# Side-chain swaps in a nanobody directed at a Paracoccaceae globin

A helical glutamate, set among nonpolar side chains, marked the nanobody's site on the target, a globin from Paracoccaceae. All structures and changes in binding were computed, not measured.

Target sequence: MSRPAEIPPPLHPDQVALIEASFTRVLRHKAALADLVYERYFALDPQARGLFPPDLTVQRAKVMQALTSIVRSLHSDADLSRLAEGLARSHQRFGLTGQQYQHMATAIIGALHDSLGAGLTDETRSSWQAAFDRLLPMVSDAQARLDGAD

Starting nanobody: DVQLVESGGGLVQPGGSLRLSCAASGFIFDESAMGWFRQAPGKEREFIGAITGLFQSRFYAVSEWGRFTISRDNSKNTLYLQMNSLRPEDTAVYYCAASRKFYIGKEEYYDYWGQGTLVTVSS

Here is the predicted structure of the unmutated complex.
Amino acid sequence: MSRPAEIPPPLHPDQVALIEASFTRVLRHKAALADLVYERYFALDPQARGLFPPDLTVQRAKVMQALTSIVRSLHSDADLSRLAEGLARSHQRFGLTGQQYQHMATAIIGALHDSLGAGLTDETRSSWQAAFDRLLPMVSDAQARLDGAD
Amino acid sequence: DVQLVESGGGLVQPGGSLRLSCAASGFIFDESAMGWFRQAPGKEREFIGAITGLFQSRFYAVSEWGRFTISRDNSKNTLYLQMNSLRPEDTAVYYCAASRKFYIGKEEYYDYWGQGTLVTVSS
């Protein structure tokens, strides 16, 4: 049984384009986006720090790879769903909650604002929010299926 | 100066194929969304589709057509439109356009335009 009423509609093409343009600027300017993400994430969820090693070099690369994969998948529901399943599987052993995924999304959007300043318009920020609003329920549903499959 | 120059138009028989090119200069090509538009005689200019910059996501105004494919070669600063199974109603002047605003779905979002290339589909 699907949950169609709780998943937002697919992103509008203009939303995808705004997200891609903003992320392209992050990639080109050697922004410390990943550092800003983890600073904001641990401020939102201090107890999450125990899930991470003291040296975050690998985790910084992984969050940038995940963001790149997310952006690359936004135009296709099939690709986005496949990404969500991969995220759920790779984090299954940690037992992450939906709130922890939401804290990471919030941290990412805040870090984008810190990095891009005025270049992150309200419409671009809301487009990123819409992307996570679509992705995160898919991840939670995938994780529930993995947990229920004992 | 920004320049967009379309080429590849001409006369083609119904059912034929044509590949249009758009050579771009004067801006950072792979940061710009690019669009194709056309204007048939006596009609409003209509959106065909667009392609984003680095990630090259493709969007088409009429996806059920399936006959047109937008692509770009960022190393050559060139945008393409592959048109297959052409029909007489595809006769139009075809324009490439570039958006600095990064929006893609409406004519008003495009700041730079080529002069157009005529495609005539006739037996």

Numbering ran sequentially along each chain, not by an antibody scheme. The binder's CDR2 surrounded that glutamate, target Glu20, while CDR1 faced target Arg28 and CDR3 lay over target Asp14. Each variant was made from the template, the best design at that point.

## 1. L54H/F59T

In CDR2, Leu54 rested on target Thr24, and Phe59 on target Pro13 and Val16. Predicted binding went down with L54H/F59T. No reliable pose emerged. Lost nonpolar contact was a plausible cause, though neither swap was isolated.

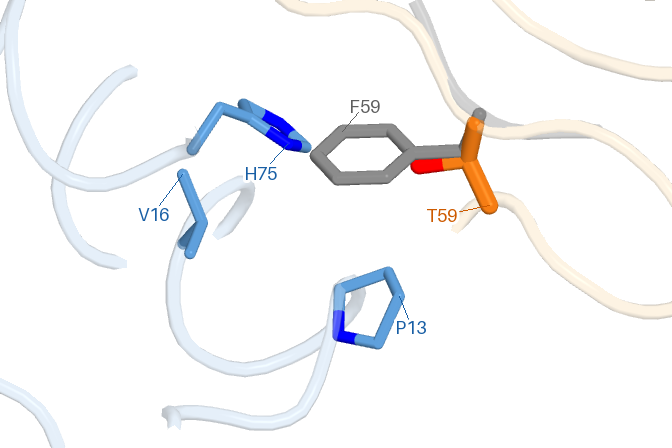
F59T beside target Pro13, Val16 and His75, with the old side chain gray, the new one orange and target residues blue. Dashes in these pictures mark polar contacts in a single prediction; the text follows the consensus of the predictions, so the two can differ.

## 2. S57R

Ser57 in CDR2 hydrogen-bonded to target Glu20 and lay against His75. In silico, S57R lowered affinity sharply. The binder could not be placed with confidence, suggesting that arginine was too bulky here.

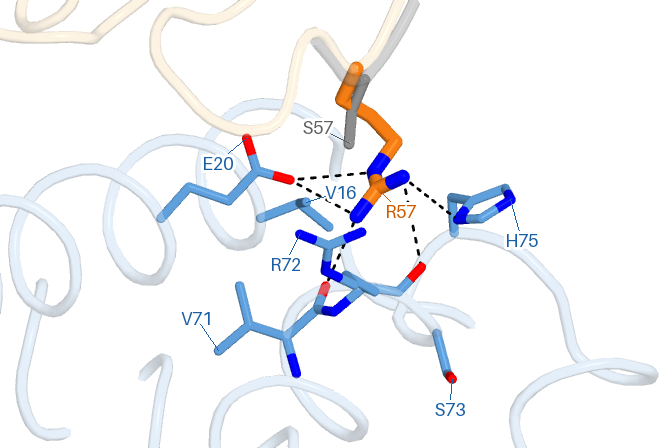
S57R among target Val16, Glu20, Arg72 and His75.

## 3. S57V/Y103V

Binder Ser57 bonded to target Glu20, while CDR3 Tyr103 touched target Asp14 and Leu18 and hydrogen-bonded to Glu123. The computed affinity of S57V/Y103V trailed the template's by far. The pose was uncertain, but valine could supply neither side-chain hydrogen bond.

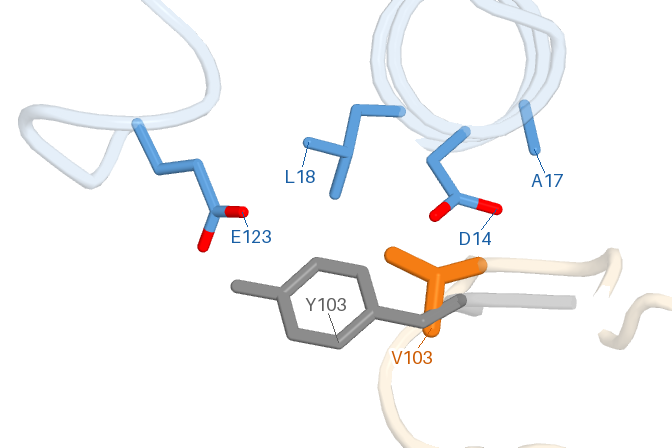
Y103V near target Asp14, Leu18 and Glu123.

## 4. R100L/F102G

In CDR3, Arg100 had no persistent partner, and Phe102 leaned on target Ala21. With R100L/F102G, the binder was predicted to rank above the template, and replaced it.

Leu100 formed a backbone hydrogen bond with target Arg25, Gly102 grazed the helix, and binder Ile104 settled against target Asp14. Removing a positive charge near Arg25, shedding a bulky ring, or both may have helped seat the loop.

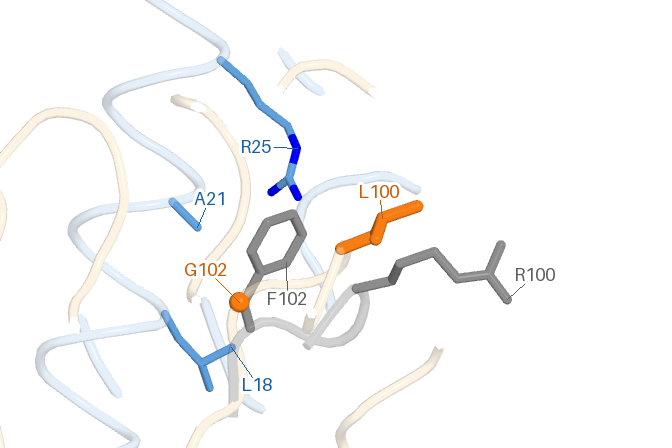
R100L/F102G beside target Leu18, Ala21 and Arg25.

## 5. Y109S

Tyr109 in CDR3 only brushed target Asp14. Swapped into the template, Y109S boosted modelled binding and was kept. Ser109 made no lasting contact with the target, so the contacts left the gain unexplained.

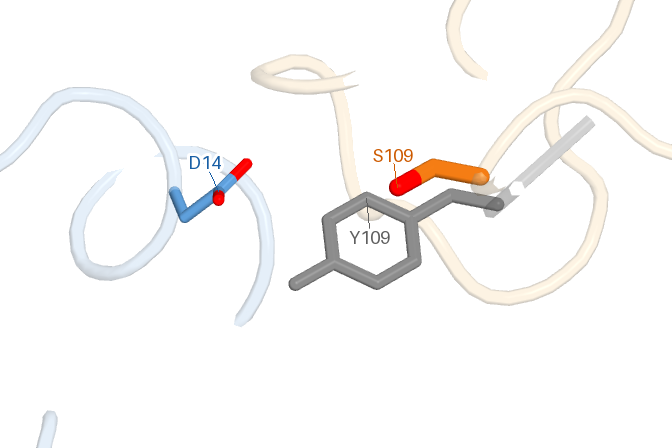
Y109S with target Asp14.

## 6. S57R/R58K

Binder Ser57 engaged target Glu20 and His75, and its neighbor Arg58 skimmed His75. Modelled in complex, S57R/R58K appeared a much weaker binder.

Arg57 nevertheless formed a salt bridge with target Glu20 and hydrogen bonds to His75 and the Arg72 backbone. Binder Glu31 gained a salt bridge to target Arg25, but binder Phe59 left target Val16. Accommodating arginine perhaps cost more than the new bonds returned.

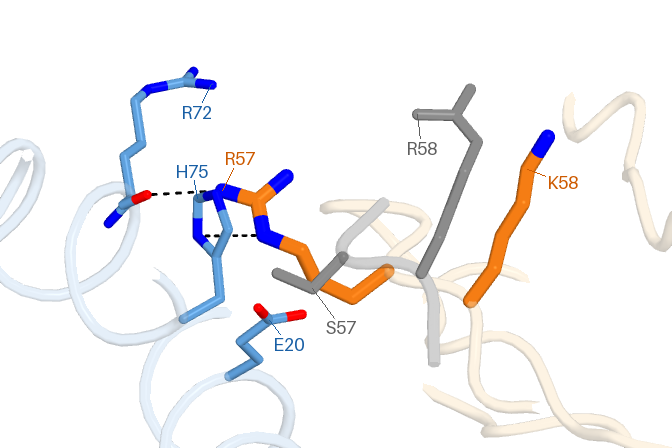
S57R/R58K near target Glu20, Arg72 and His75.

## 7. F55R

Phe55 in CDR2 nestled among target Glu20, Phe23, Val71 and Arg72. Predicted binding fell steeply with F55R. No dependable pose was found, probably because a charged group suited this largely nonpolar pocket poorly.

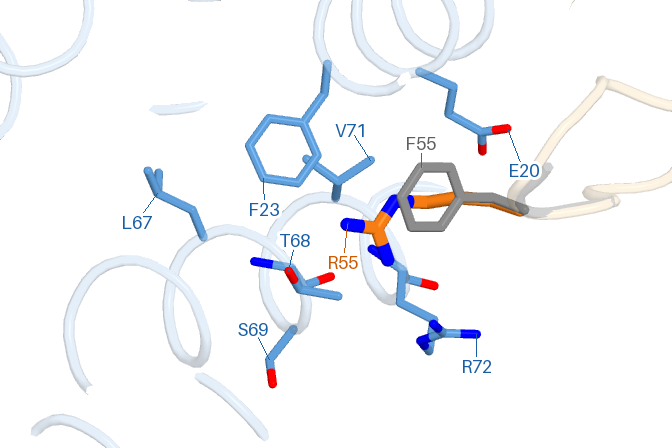
F55R overlaid on the template's pose, among target Glu20, Phe23, Val71 and Arg72.

## 8. S57T/G102T

Binder Ser57 bonded to target Glu20, and binder Gly102 grazed target Ala17 and Leu18. In silico, S57T/G102T lowered affinity.

Thr57 retained serine's contacts, and Thr102 reached target Ala21. However, binder Leu100 lost its bond to target Arg25, and binder Ile104 its packing against target Asp14 and Ala17. CDR3 may have been displaced, although either swap could have been responsible.

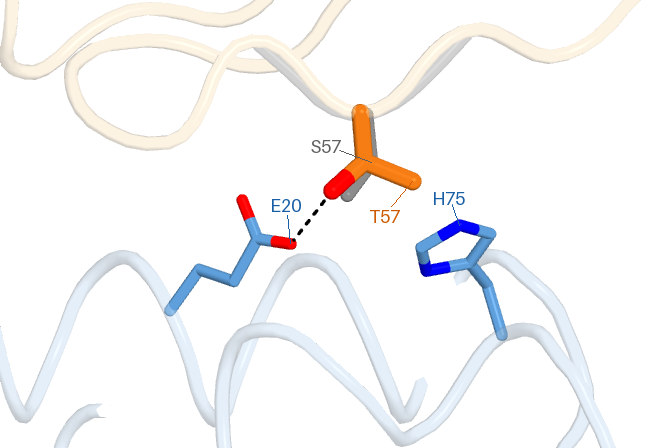
S57T beside target Glu20 and His75.

## 9. Y103R/G105T

In CDR3, Tyr103 contacted target Leu18 and Glu123, while Gly105 made a backbone hydrogen bond with target Asp14. The predicted affinity of Y103R/G105T exceeded the template's, and both swaps were carried forward.

Arg103 lay along target Asp14 and Leu18 and formed a salt bridge with Glu123. Thr105 kept the backbone bond, added a hydrogen bond to Asp14, and fitted against target His12 and Pro13. Together they probably complemented this acidic patch better, although binder Ile104 lost its packing against Asp14.

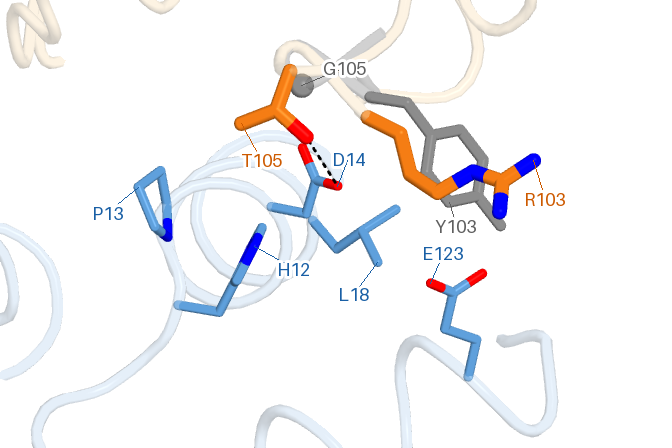
Y103R/G105T with target His12, Pro13, Asp14, Leu18 and Glu123.

## 10. F55M/R103D

Binder Phe55 occupied the pocket by target Phe23, and binder Arg103 paired with target Glu123. With F55M/R103D, the design was expected to rank far below the template.

Met55 kept the ring's partners, but Asp103 put a negative charge beside Glu123, and contacts with target His12, Arg25 and His75 were lost. Repulsion was the likelier cause, though methionine may have contributed.

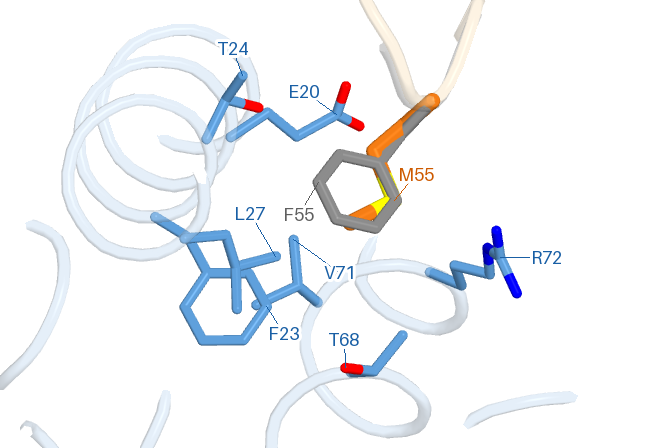
F55M among target Glu20, Phe23, Val71 and Arg72.

## 11. S57G/G102R

Binder Ser57 met target Glu20 and His75, while binder Gly102 sat lightly by target Ala17 and Leu18. Introduced into the template, S57G/G102R severely impaired computed binding.

Gly57 lost the Glu20 bond, and Arg102 scarcely reached the target. Binder Lys101 came close to the like-charged target Arg25, which lost its bond to binder Leu100. Both loops may have suffered.

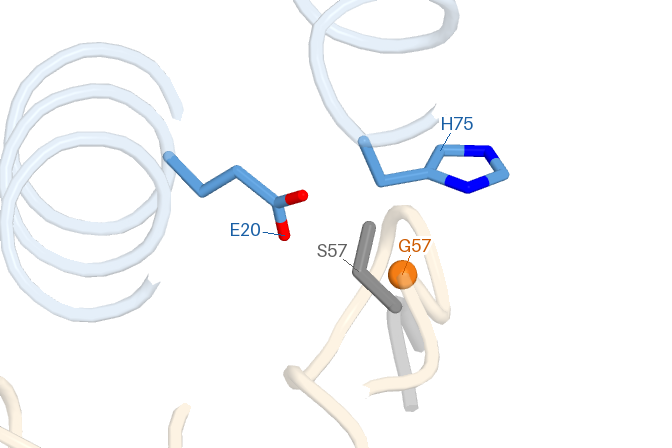
S57G beside target Glu20 and His75.

## 12. S57K/T105Q

The hydroxyls of binder Ser57 and Thr105 bonded to target Glu20 and Asp14, respectively. The modelled S57K/T105Q variant seemed a weaker binder.

Lys57 lay against target Arg72 and His75, and Gln105 kept threonine's packing and backbone bond. Both hydroxyl bonds vanished, and binder Phe55 left target Phe23. New CDR2 backbone bonds to Glu20 apparently did not compensate.

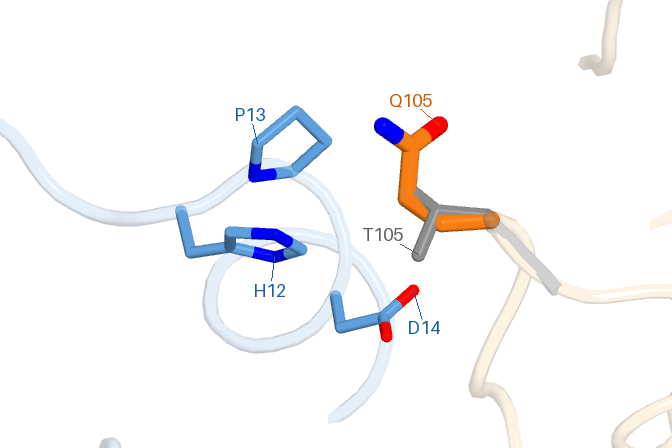
T105Q beside target His12, Pro13 and Asp14.

## 13. F55L

The ring of binder Phe55 touched target Glu20, Phe23, Val71 and Arg72. Predicted binding declined with F55L. Leucine retained all those partners except Phe23, suggesting that the pocket rewarded reach or aromatic shape as well as hydrophobicity.

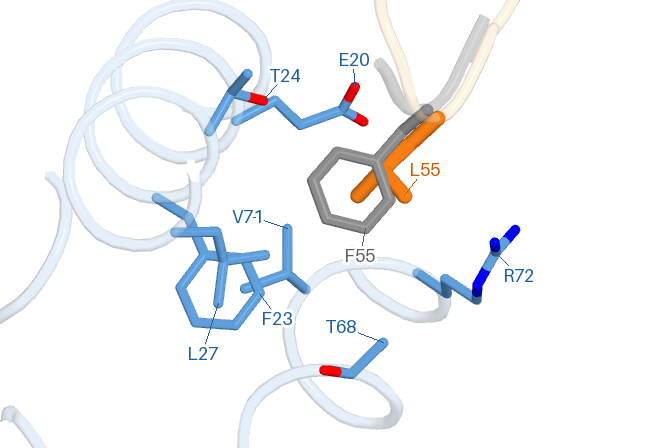
F55L among target Glu20, Phe23, Val71 and Arg72.

## 14. T52S/K101W

Thr52 in CDR2 pressed against target Ala17 and Glu20, hydrogen-bonding to the latter, while CDR3 Lys101 brushed target Leu18 and Arg25. In silico, T52S/K101W reduced affinity.

Ser52 kept the bond but lost the packing, and Trp101 remained marginal. Some CDR3 packing against target Pro13 and Glu123 also disappeared. The missing methyl group or the added indole could have been the cause.

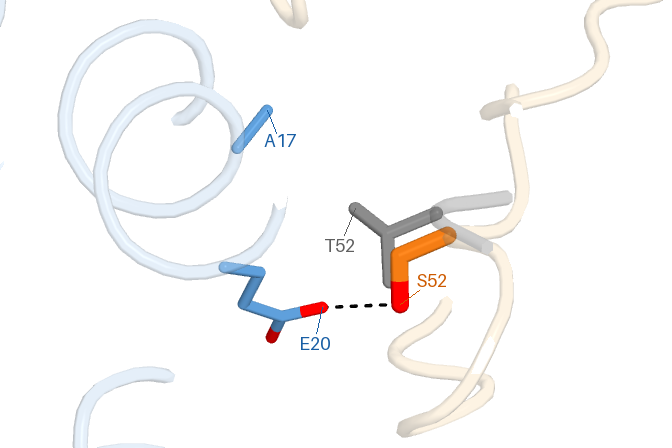
T52S beside target Ala17 and Glu20.

## 15. T52Y/F55V

Binder Thr52 and Phe55 both abutted target Glu20. The computed affinity of T52Y/F55V fell far short of the template's. No trustworthy pose resulted. Tyrosine may have crowded the helix while valine underfilled the pocket.

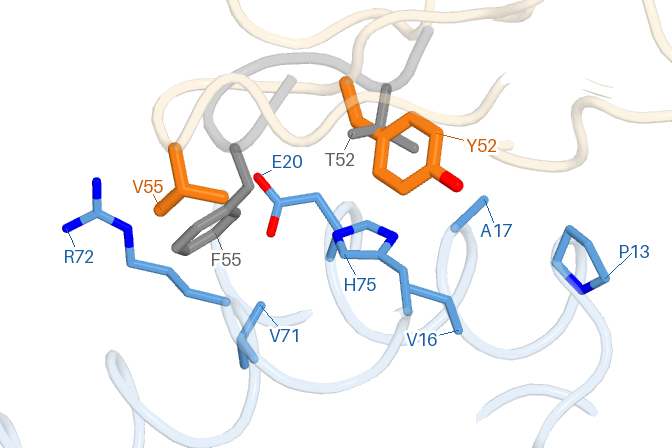
T52Y/F55V near target Ala17, Glu20, Val71 and Arg72.

## 16. R103A/I104N

Binder Arg103 paired with target Glu123, while binder Ile104 covered target Pro13 and Ala17 and made a backbone bond with Asp14. With R103A/I104N, the design was predicted to rank far below the template. Its placement was unresolved, plausibly because a salt bridge and nonpolar packing were removed together.

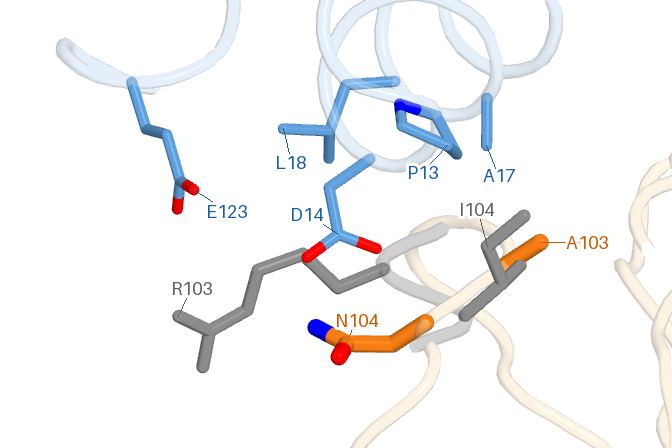
R103A/I104N overlaid on the template's pose, with target Pro13, Asp14, Ala17 and Glu123.

## 17. F59V/R103N

Binder Phe59 spanned target Pro13, Val16 and His75, and binder Arg103 ran past target Asp14 and Leu18 to Glu123. Swapped into the template, F59V/R103N impaired modelled binding. Val59 reached only Pro13, and Asn103 offered just a hydrogen bond to Glu123. Reduced coverage and the lost charge probably explained the decline.

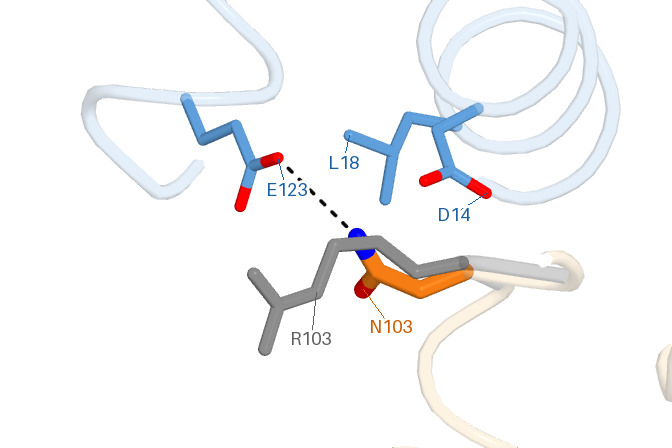
R103N near target Asp14, Leu18 and Glu123.

## The final design and the target's preferences

The best design carried R100L/F102G/Y103R/G105T/Y109S. It was predicted to bind far better than the starting nanobody, through a confidently modelled interface.

Final sequence: DVQLVESGGGLVQPGGSLRLSCAASGFIFDESAMGWFRQAPGKEREFIGAITGLFQSRFYAVSEWGRFTISRDNSKNTLYLQMNSLRPEDTAVYYCAASLKGRITKEESYDYWGQGTLVTVSS

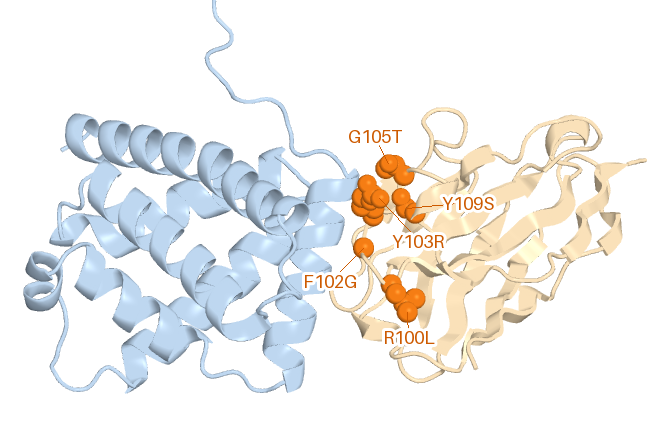
The final complex, with the target pale blue, the binder pale orange and side chains differing from the start as orange spheres.

In CDR2, the predictions favored small hydroxyl side chains, Thr52 and Ser57, at target Glu20. They also favored aromatic rings, with Phe55 reaching target Phe23 and Phe59 covering target Pro13 and Val16. The acidic CDR1 residues Asp30 and Glu31 paired with target Arg28 but were never varied.

In CDR3, the predictions favored a positive Arg103 facing target Glu123, a nonpolar Ile104 over target Pro13, and a hydrogen-bonding Thr105 at target Asp14, supported by Leu100, Gly102 and Ser109. Most of these preferences rested on paired swaps. The predictions argued against long side chains at binder position 57, smaller or charged ones at 55, added bulk at 102, and short or acidic ones at 103.